Student: The target is an XRE family transcriptional regulator from Pseudomonadota.

Target sequence: MMLRLWQRERGYSDTDAGAHFGVTRQTWLRWKGGAVPGPAHMIELFRDGVAQPNDFYDLPELVAPRKAA

Starting minibinder: GEEEKKREIKEIYEEIKKVMSGEVEDFEEILDIAEKALKILKKMNVEELEDFWEKFAKIAKKPASGRAKGAAIIIAQALKEQYEEKLEEEERRQ

A model of the two together, with the target as the first chain:
């Protein structure tokens, strides 16, 4: 993932990198470890060039989780 | 009201379809459409989300580009998030 590179290039601490996106240091560490950000944060990461769509190797399951009643 | 919501749902579906087909290629525009989709999904009830998800799944099977794939990932996560939230709300009321 490009999150580590982006952070290194800017000299941000984990706290400062998280604050850039309005999240805690712990959330930022989780993202760097492979946790998938929420949809709004994913948009921000893509807009800022921090992440690329290819950083996510699989699409989420697209089948509805519940059968129609 | 309800007619405006139905129109918004139809319009966003058509916009997403253009993204998935490659008709819309500009990444800023693709992300703007995804962001608009997130706002509209929040207005949907469980039935609307189920119907939209079924239609979305058909057009998002093979995104035309990596950028369209990004939008598909965003919208799919938002659908899952909203569906689970609305379903839980309905179950609590029962």

All structures and effects on binding here are a model's predictions, with nothing measured.

What happens with the binder edits Leu38→Ile, Ala72→Leu and Ile74→Phe?

Tutor: They are predicted to impair binding. In the starting binder, Leu38 on helix 2 rests against target Pro39 and Ile43. On helix 4, Ile74 meets those residues plus Met42 and Phe46, while Ala72 only grazes target Leu59. The candidate cannot be placed reliably on the target, so its contacts are unknown and no single edit takes the blame. The starting design remains the current lead.

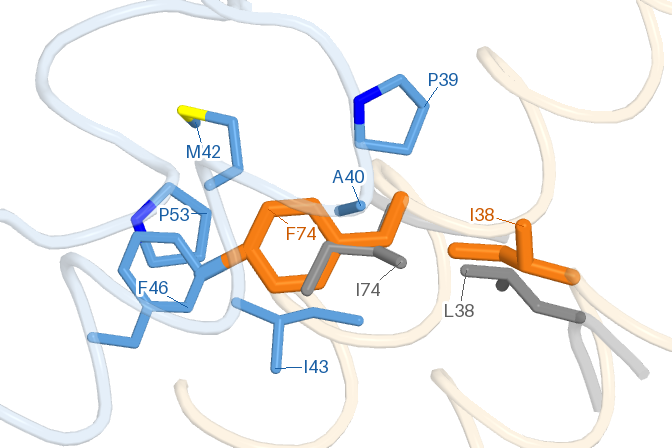
Binder edits Ile74→Phe and Leu38→Ile, with old side chains in gray, new ones in orange, and target residues including Pro39, Met42, Ile43 and Phe46 in blue. Here and below, any dashes link polar atoms that lie close in one sampled model; the discussion ignores those that don't recur across predictions.

Student: What about Ile73→Met with Gln77→Val, both on helix 4?

Tutor: That is a large predicted gain. Met73 keeps isoleucine's contacts with target Met42, Phe56 and Leu59, and trades Pro60 for Pro53. Where Gln77 merely skims the surface, Val77 settles against target Pro39, Met42 and Pro60. Elsewhere, binder Lys69 gains a hydrogen bond to target Asn54. A flexible methionine and a nonpolar valine plausibly fit this hydrophobic patch better, though their shares cannot be separated. Both enter the current lead.

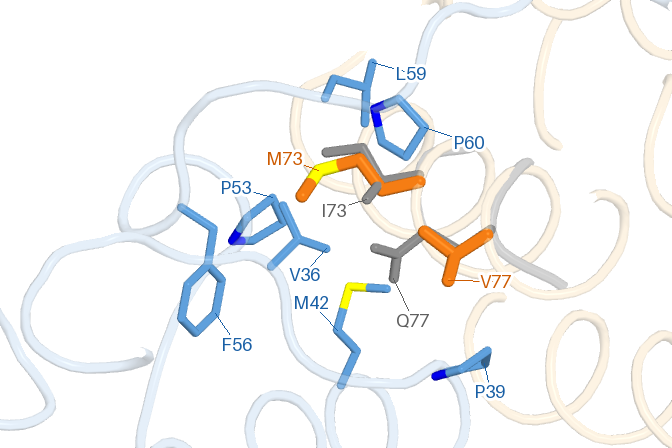
Binder edits Ile73→Met and Gln77→Val, with target Pro39, Met42, Pro53, Phe56, Leu59 and Pro60.

Student: And Phe27→Leu, on helix 2?

Tutor: Predicted affinity is lower. The phenylalanine ring lies against target Phe46 and Pro53, whereas leucine only brushes Phe46. The smaller side chain probably cannot cover the same surface, so Phe27 stays.

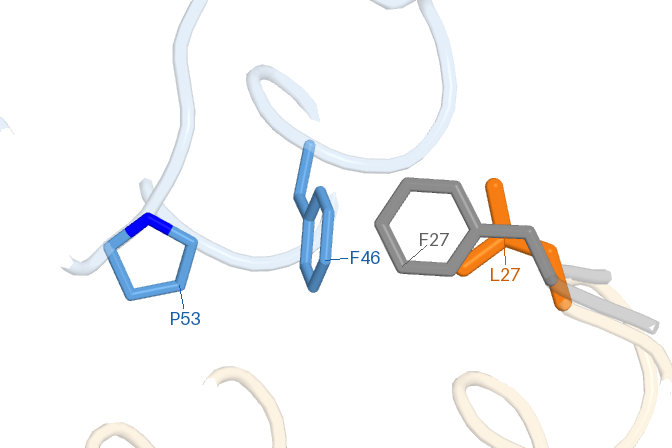
Binder edit Phe27→Leu, with target Phe46 and Pro53.

Student: How does Gly66→Val on helix 4 fare?

Tutor: It is predicted to improve binding. Glycine has no side chain and hardly reaches target Pro53, while valine sits against the proline ring. It likely fills an empty space with nonpolar surface. Val66 is carried forward.

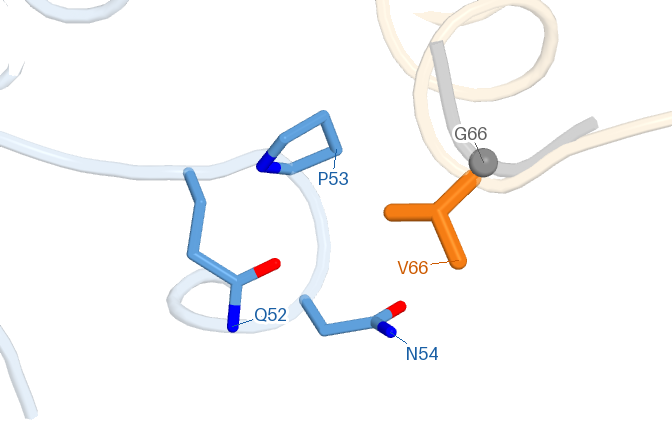
Binder edit Gly66→Val, with target Gln52, Pro53 and Asn54.

Student: What comes of Glu35→Phe together with Ile74→Glu?

Tutor: A large predicted loss, and neither is kept. In the current lead, Glu35 on helix 2 touches target Ile43 and forms a salt bridge with Arg47, while binder Ile74 sits among target Pro39, Met42, Ile43 and Phe46. The candidate has no dependable bound structure. Removing a charge partner and putting a carboxylate into a hydrophobic patch could each be costly.

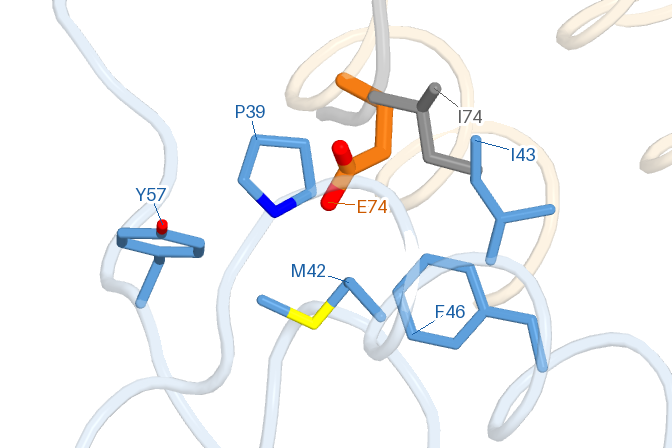
Binder edit Ile74→Glu, with target Pro39, Met42, Ile43, Phe46 and Tyr57.

Student: Suppose the only edit is Met73→Gln.

Tutor: Predicted affinity is much lower. Methionine's contacts with target Met42, Pro53 and Phe56 give way to a contact with Leu59, and binder Val77 loses target Met42 as well. Glutamine is similar in length, which suggests the problem is its polar amide, a group that is costly to bury without hydrogen bond partners. The current lead keeps Met73.

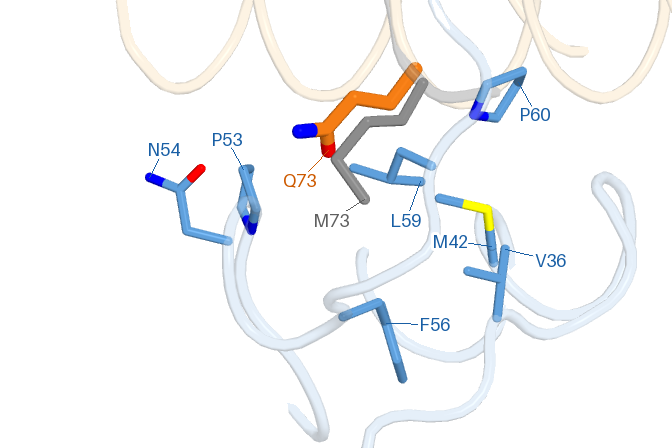
Binder edit Met73→Gln, with target Met42, Pro53, Phe56 and Leu59.

Student: What does Ala57→Ser do on helix 3?

Tutor: It is predicted to be neutral. Alanine makes only glancing contact with target Leu62, and serine is just as loosely associated with Leu62 and Ala64. An added hydroxyl seems to matter little at so light a contact. Ala57 stays.

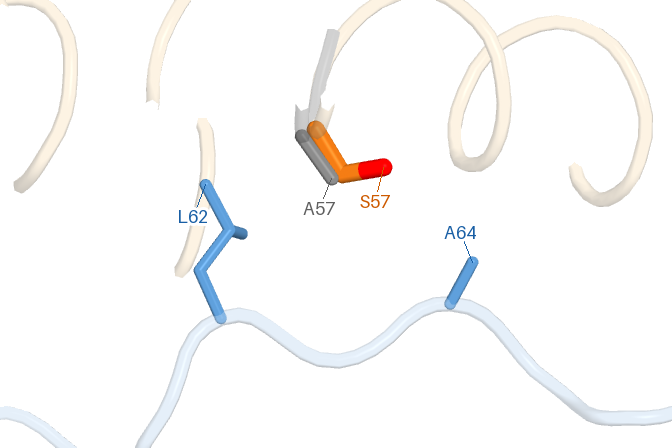
Binder edit Ala57→Ser, with target Leu62 and Ala64.

Student: How about Asp32→His, Glu35→Thr and Ala76→Asp?

Tutor: The combination is predicted to be strongly deleterious. Binder Asp32 and Glu35, on helix 2, both form salt bridges with target Arg47, and their replacements scarcely reach it. Thr35 also has little contact with target Ile43. On helix 4, Asp76 still meets target Leu62, but sets a charge beside a hydrophobic side chain. The lost bridges, the new charge or both may be responsible. None of these edits is kept.

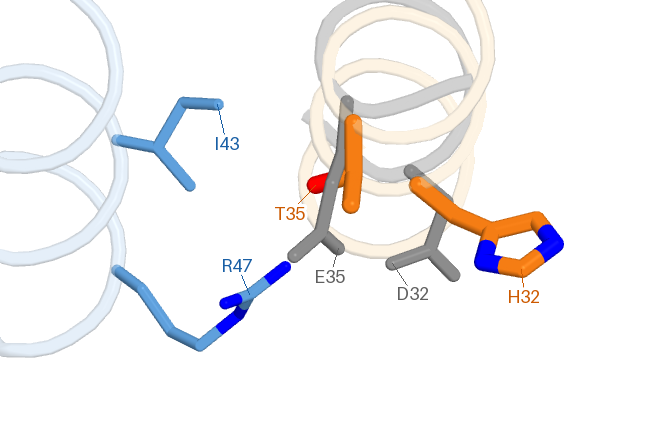
Binder edits Glu35→Thr and Asp32→His, with target Ile43 and Arg47.

Student: And Glu25→Lys?

Tutor: Predicted affinity is essentially unchanged. This binder loop position has no consistent contact with the target as either residue, which is probably why reversing its charge is tolerated. The current lead retains Glu25.

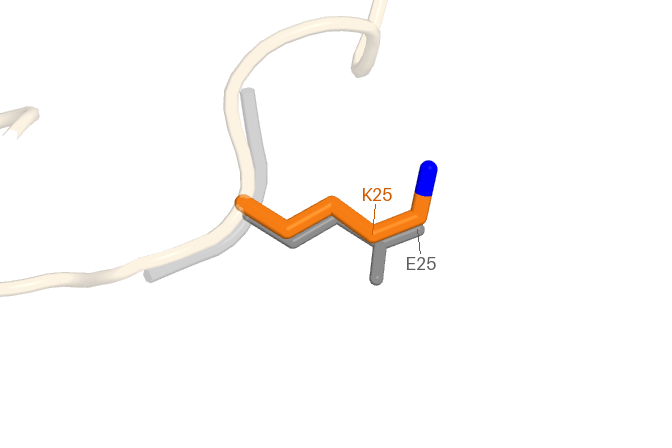
Binder edit Glu25→Lys, with no target residue near enough to draw.

Student: What of a candidate with Ala34→Trp, Ala76→Val and Tyr83→Leu?

Tutor: It is predicted to impair binding severely and is set aside. Beforehand, Ala34 on helix 2 just reaches target Ile43, while Ala76 and Tyr83 on helix 4 meet target Leu62 and Pro65, respectively. Tryptophan might crowd the interface, and leucine might lose a useful contact between rings. The candidate's placement is too uncertain to check either idea.

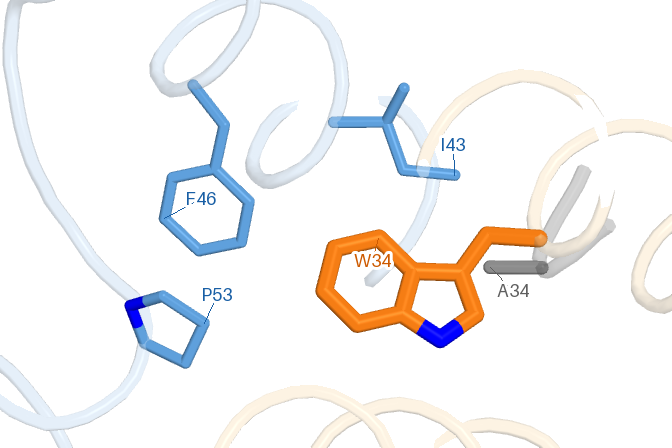
Binder edit Ala34→Trp, with target Ile43, Phe46 and Pro53.

Student: What happens with Asp32→Gln and Val66→Trp?

Tutor: There is a predicted loss, so Asp32 and Val66 remain. Gln32 gives up the salt bridge to target Arg47, although binder Glu28 picks one up. Trp66 keeps target Pro53 and adds Gln52, so touching more residues does not ensure a better candidate. The cost could lie in the missing charge, the added bulk or both.

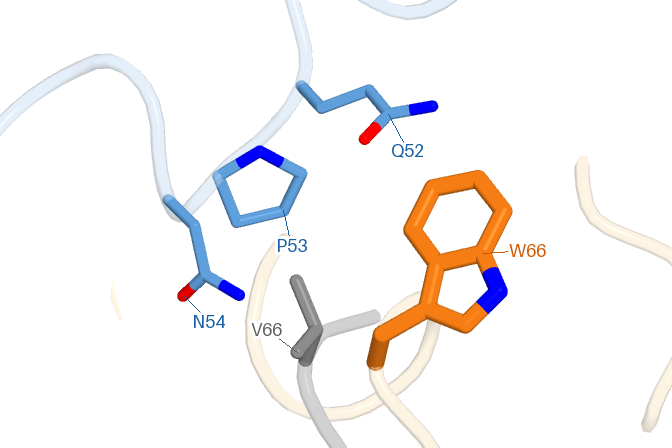
Binder edit Val66→Trp, with target Gln52, Pro53 and Asn54.

Student: How does Ile74→Leu do alone?

Tutor: It brings a large predicted loss. Both residues contact target Pro39, Met42, Ile43 and Phe46, so the contacts do not explain it. Isoleucine branches nearer the backbone than leucine, and that shape may fit this patch more closely. Ile74 stays.

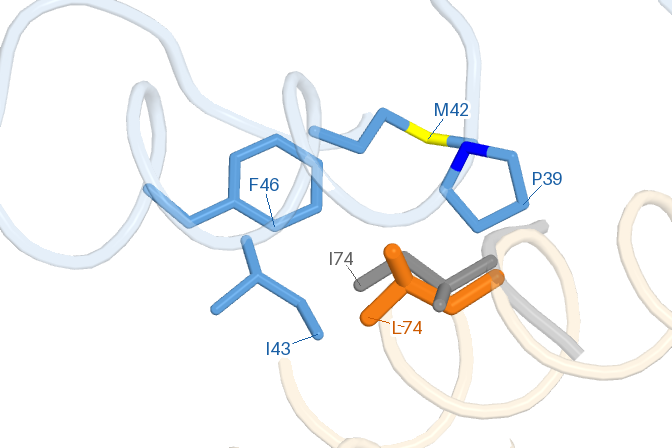
Binder edit Ile74→Leu, with target Pro39, Met42, Ile43 and Phe46.

Student: And Leu31→Ile, on helix 2?

Tutor: That edit is predicted to be deleterious. Its target partners, Phe46 and Arg47, are unchanged and offer no explanation. Leucine generally suits helices better, and its shape may also sit better here. The current lead keeps Leu31.

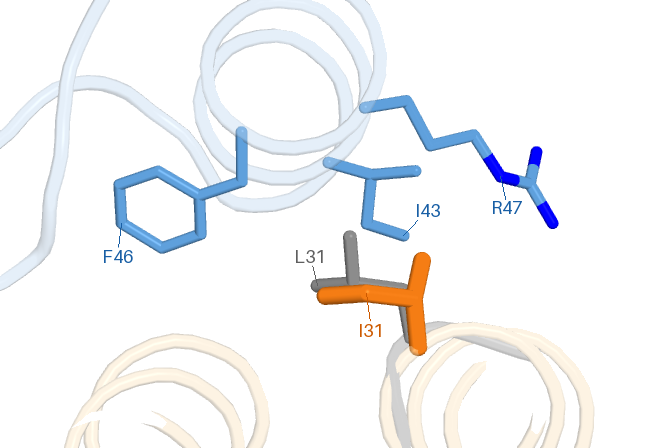
Binder edit Leu31→Ile, with target Ile43, Phe46 and Arg47.

Student: What about Trp53→Ile, Ala76→Tyr and Lys80→Ile?

Tutor: Predicted affinity is higher. On helix 3, position 53 shifts from target Pro65 to Leu62 and Ala64. On helix 4, Tyr76 keeps target Leu62, extends to Leu59 and Pro60, and hydrogen bonds to the Pro60 backbone. Ile80 also meets target Leu62, where lysine has no stable partner. In addition, binder Lys69 gains a salt bridge with target Asp58. The edits appear to enclose this target loop in nonpolar side chains, but the credit belongs to the group. All three join the current lead.

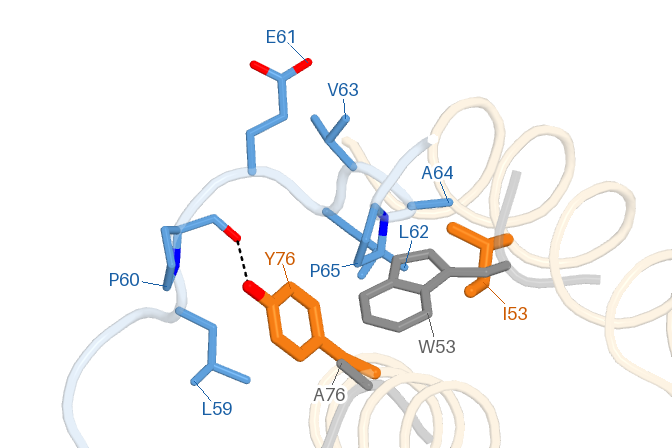
Binder edits Trp53→Ile and Ala76→Tyr, with target Leu59, Pro60, Leu62, Ala64 and Pro65.

Student: What does Ala57→Ser do in this new setting?

Tutor: Again there is no appreciable change in predicted binding. Alanine and serine both rest against target Leu62. A salt bridge appears between binder Lys61 and target Glu61 without an evident net benefit, and Ala57 is retained.

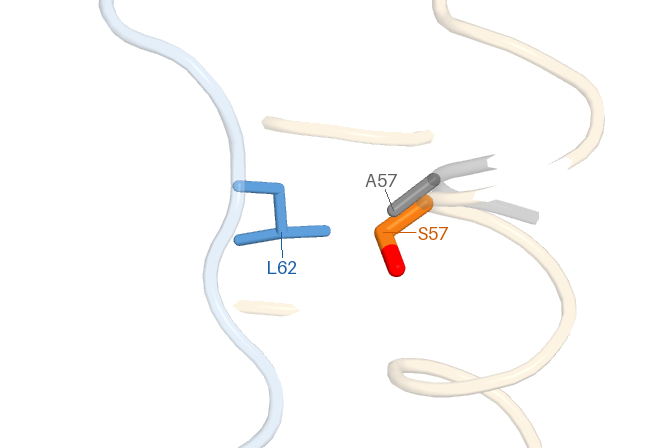
Binder edit Ala57→Ser, with target Leu62.

Student: And Leu38→Lys, Glu50→Leu and Tyr76→Phe?

Tutor: Predicted affinity is far lower, and the current lead stands. No trustworthy bound arrangement emerges, so only the old contacts offer clues. Lysine would put a charge where Leu38 meets target Pro39, and phenylalanine lacks the hydroxyl that presumably bonds Tyr76 to the target's Pro60 backbone. Glu50, on helix 3, only skirts target Pro65 and Arg66. Which edit matters most is unresolved.

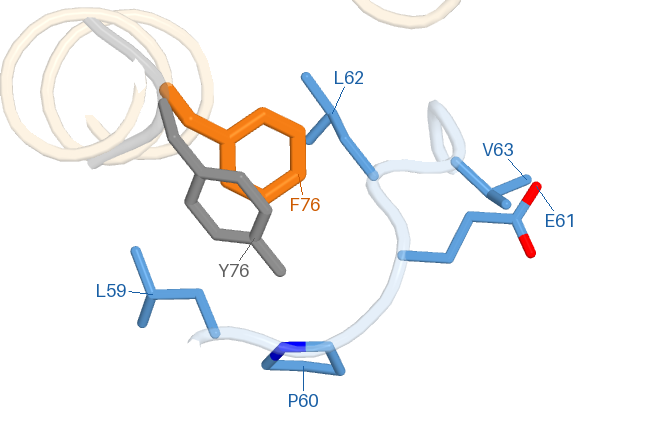
Binder edit Tyr76→Phe laid onto the earlier design's pose, with target Leu59, Pro60, Glu61, Leu62 and Val63.

Student: Which design is best overall?

Tutor: The one carrying Trp53→Ile, Gly66→Val, Ile73→Met, Ala76→Tyr, Gln77→Val and Lys80→Ile. It shows a large predicted gain over the start, and its interface is modelled with confidence.

Final sequence: GEEEKKREIKEIYEEIKKVMSGEVEDFEEILDIAEKALKILKKMNVEELEDFIEKFAKIAKKPASVRAKGAAMIIYVALIEQYEEKLEEEERRQ

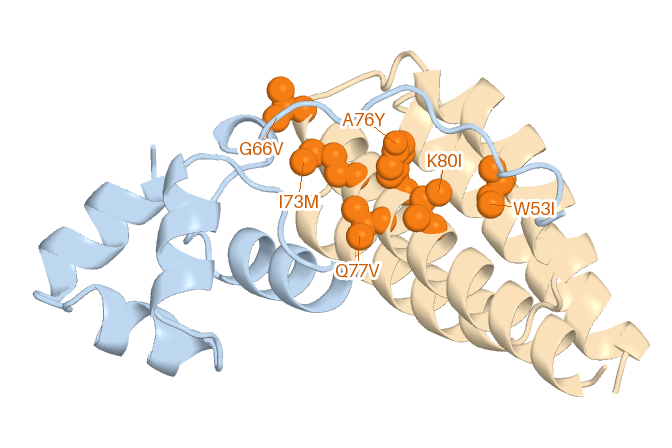
The whole final complex, with the target pale blue, the binder pale orange and side chains that differ from the start as orange spheres.

Student: So what does this target want from a binder?

Tutor: The predictions favor closely fitted hydrophobic side chains over target Pro39, Met42, Ile43, Phe46, Pro53 and Phe56. Single edits give the clearest support to the binder's aromatic Phe27, aliphatic Leu31, compact Val66, flexible Met73 and beta-branched Ile74. Val77 covers the same surface, with support only as part of a pair.

Grouped edits suggest two further preferences. Target Arg47 appears to favor acidic partners at binder positions 32 and 35. The target loop around Leu62 appears to favor nonpolar cover from binder Ile53, Tyr76 and Ile80, with the tyrosine also bonding to the loop's backbone.

The predictions argue against polar or charged residues in the hydrophobic center, shrinking binder Phe27, and treating leucine and isoleucine as interchangeable at binder positions 31 and 74. Lysine at binder position 25 and serine at 57 are tolerated but bring no predicted gain.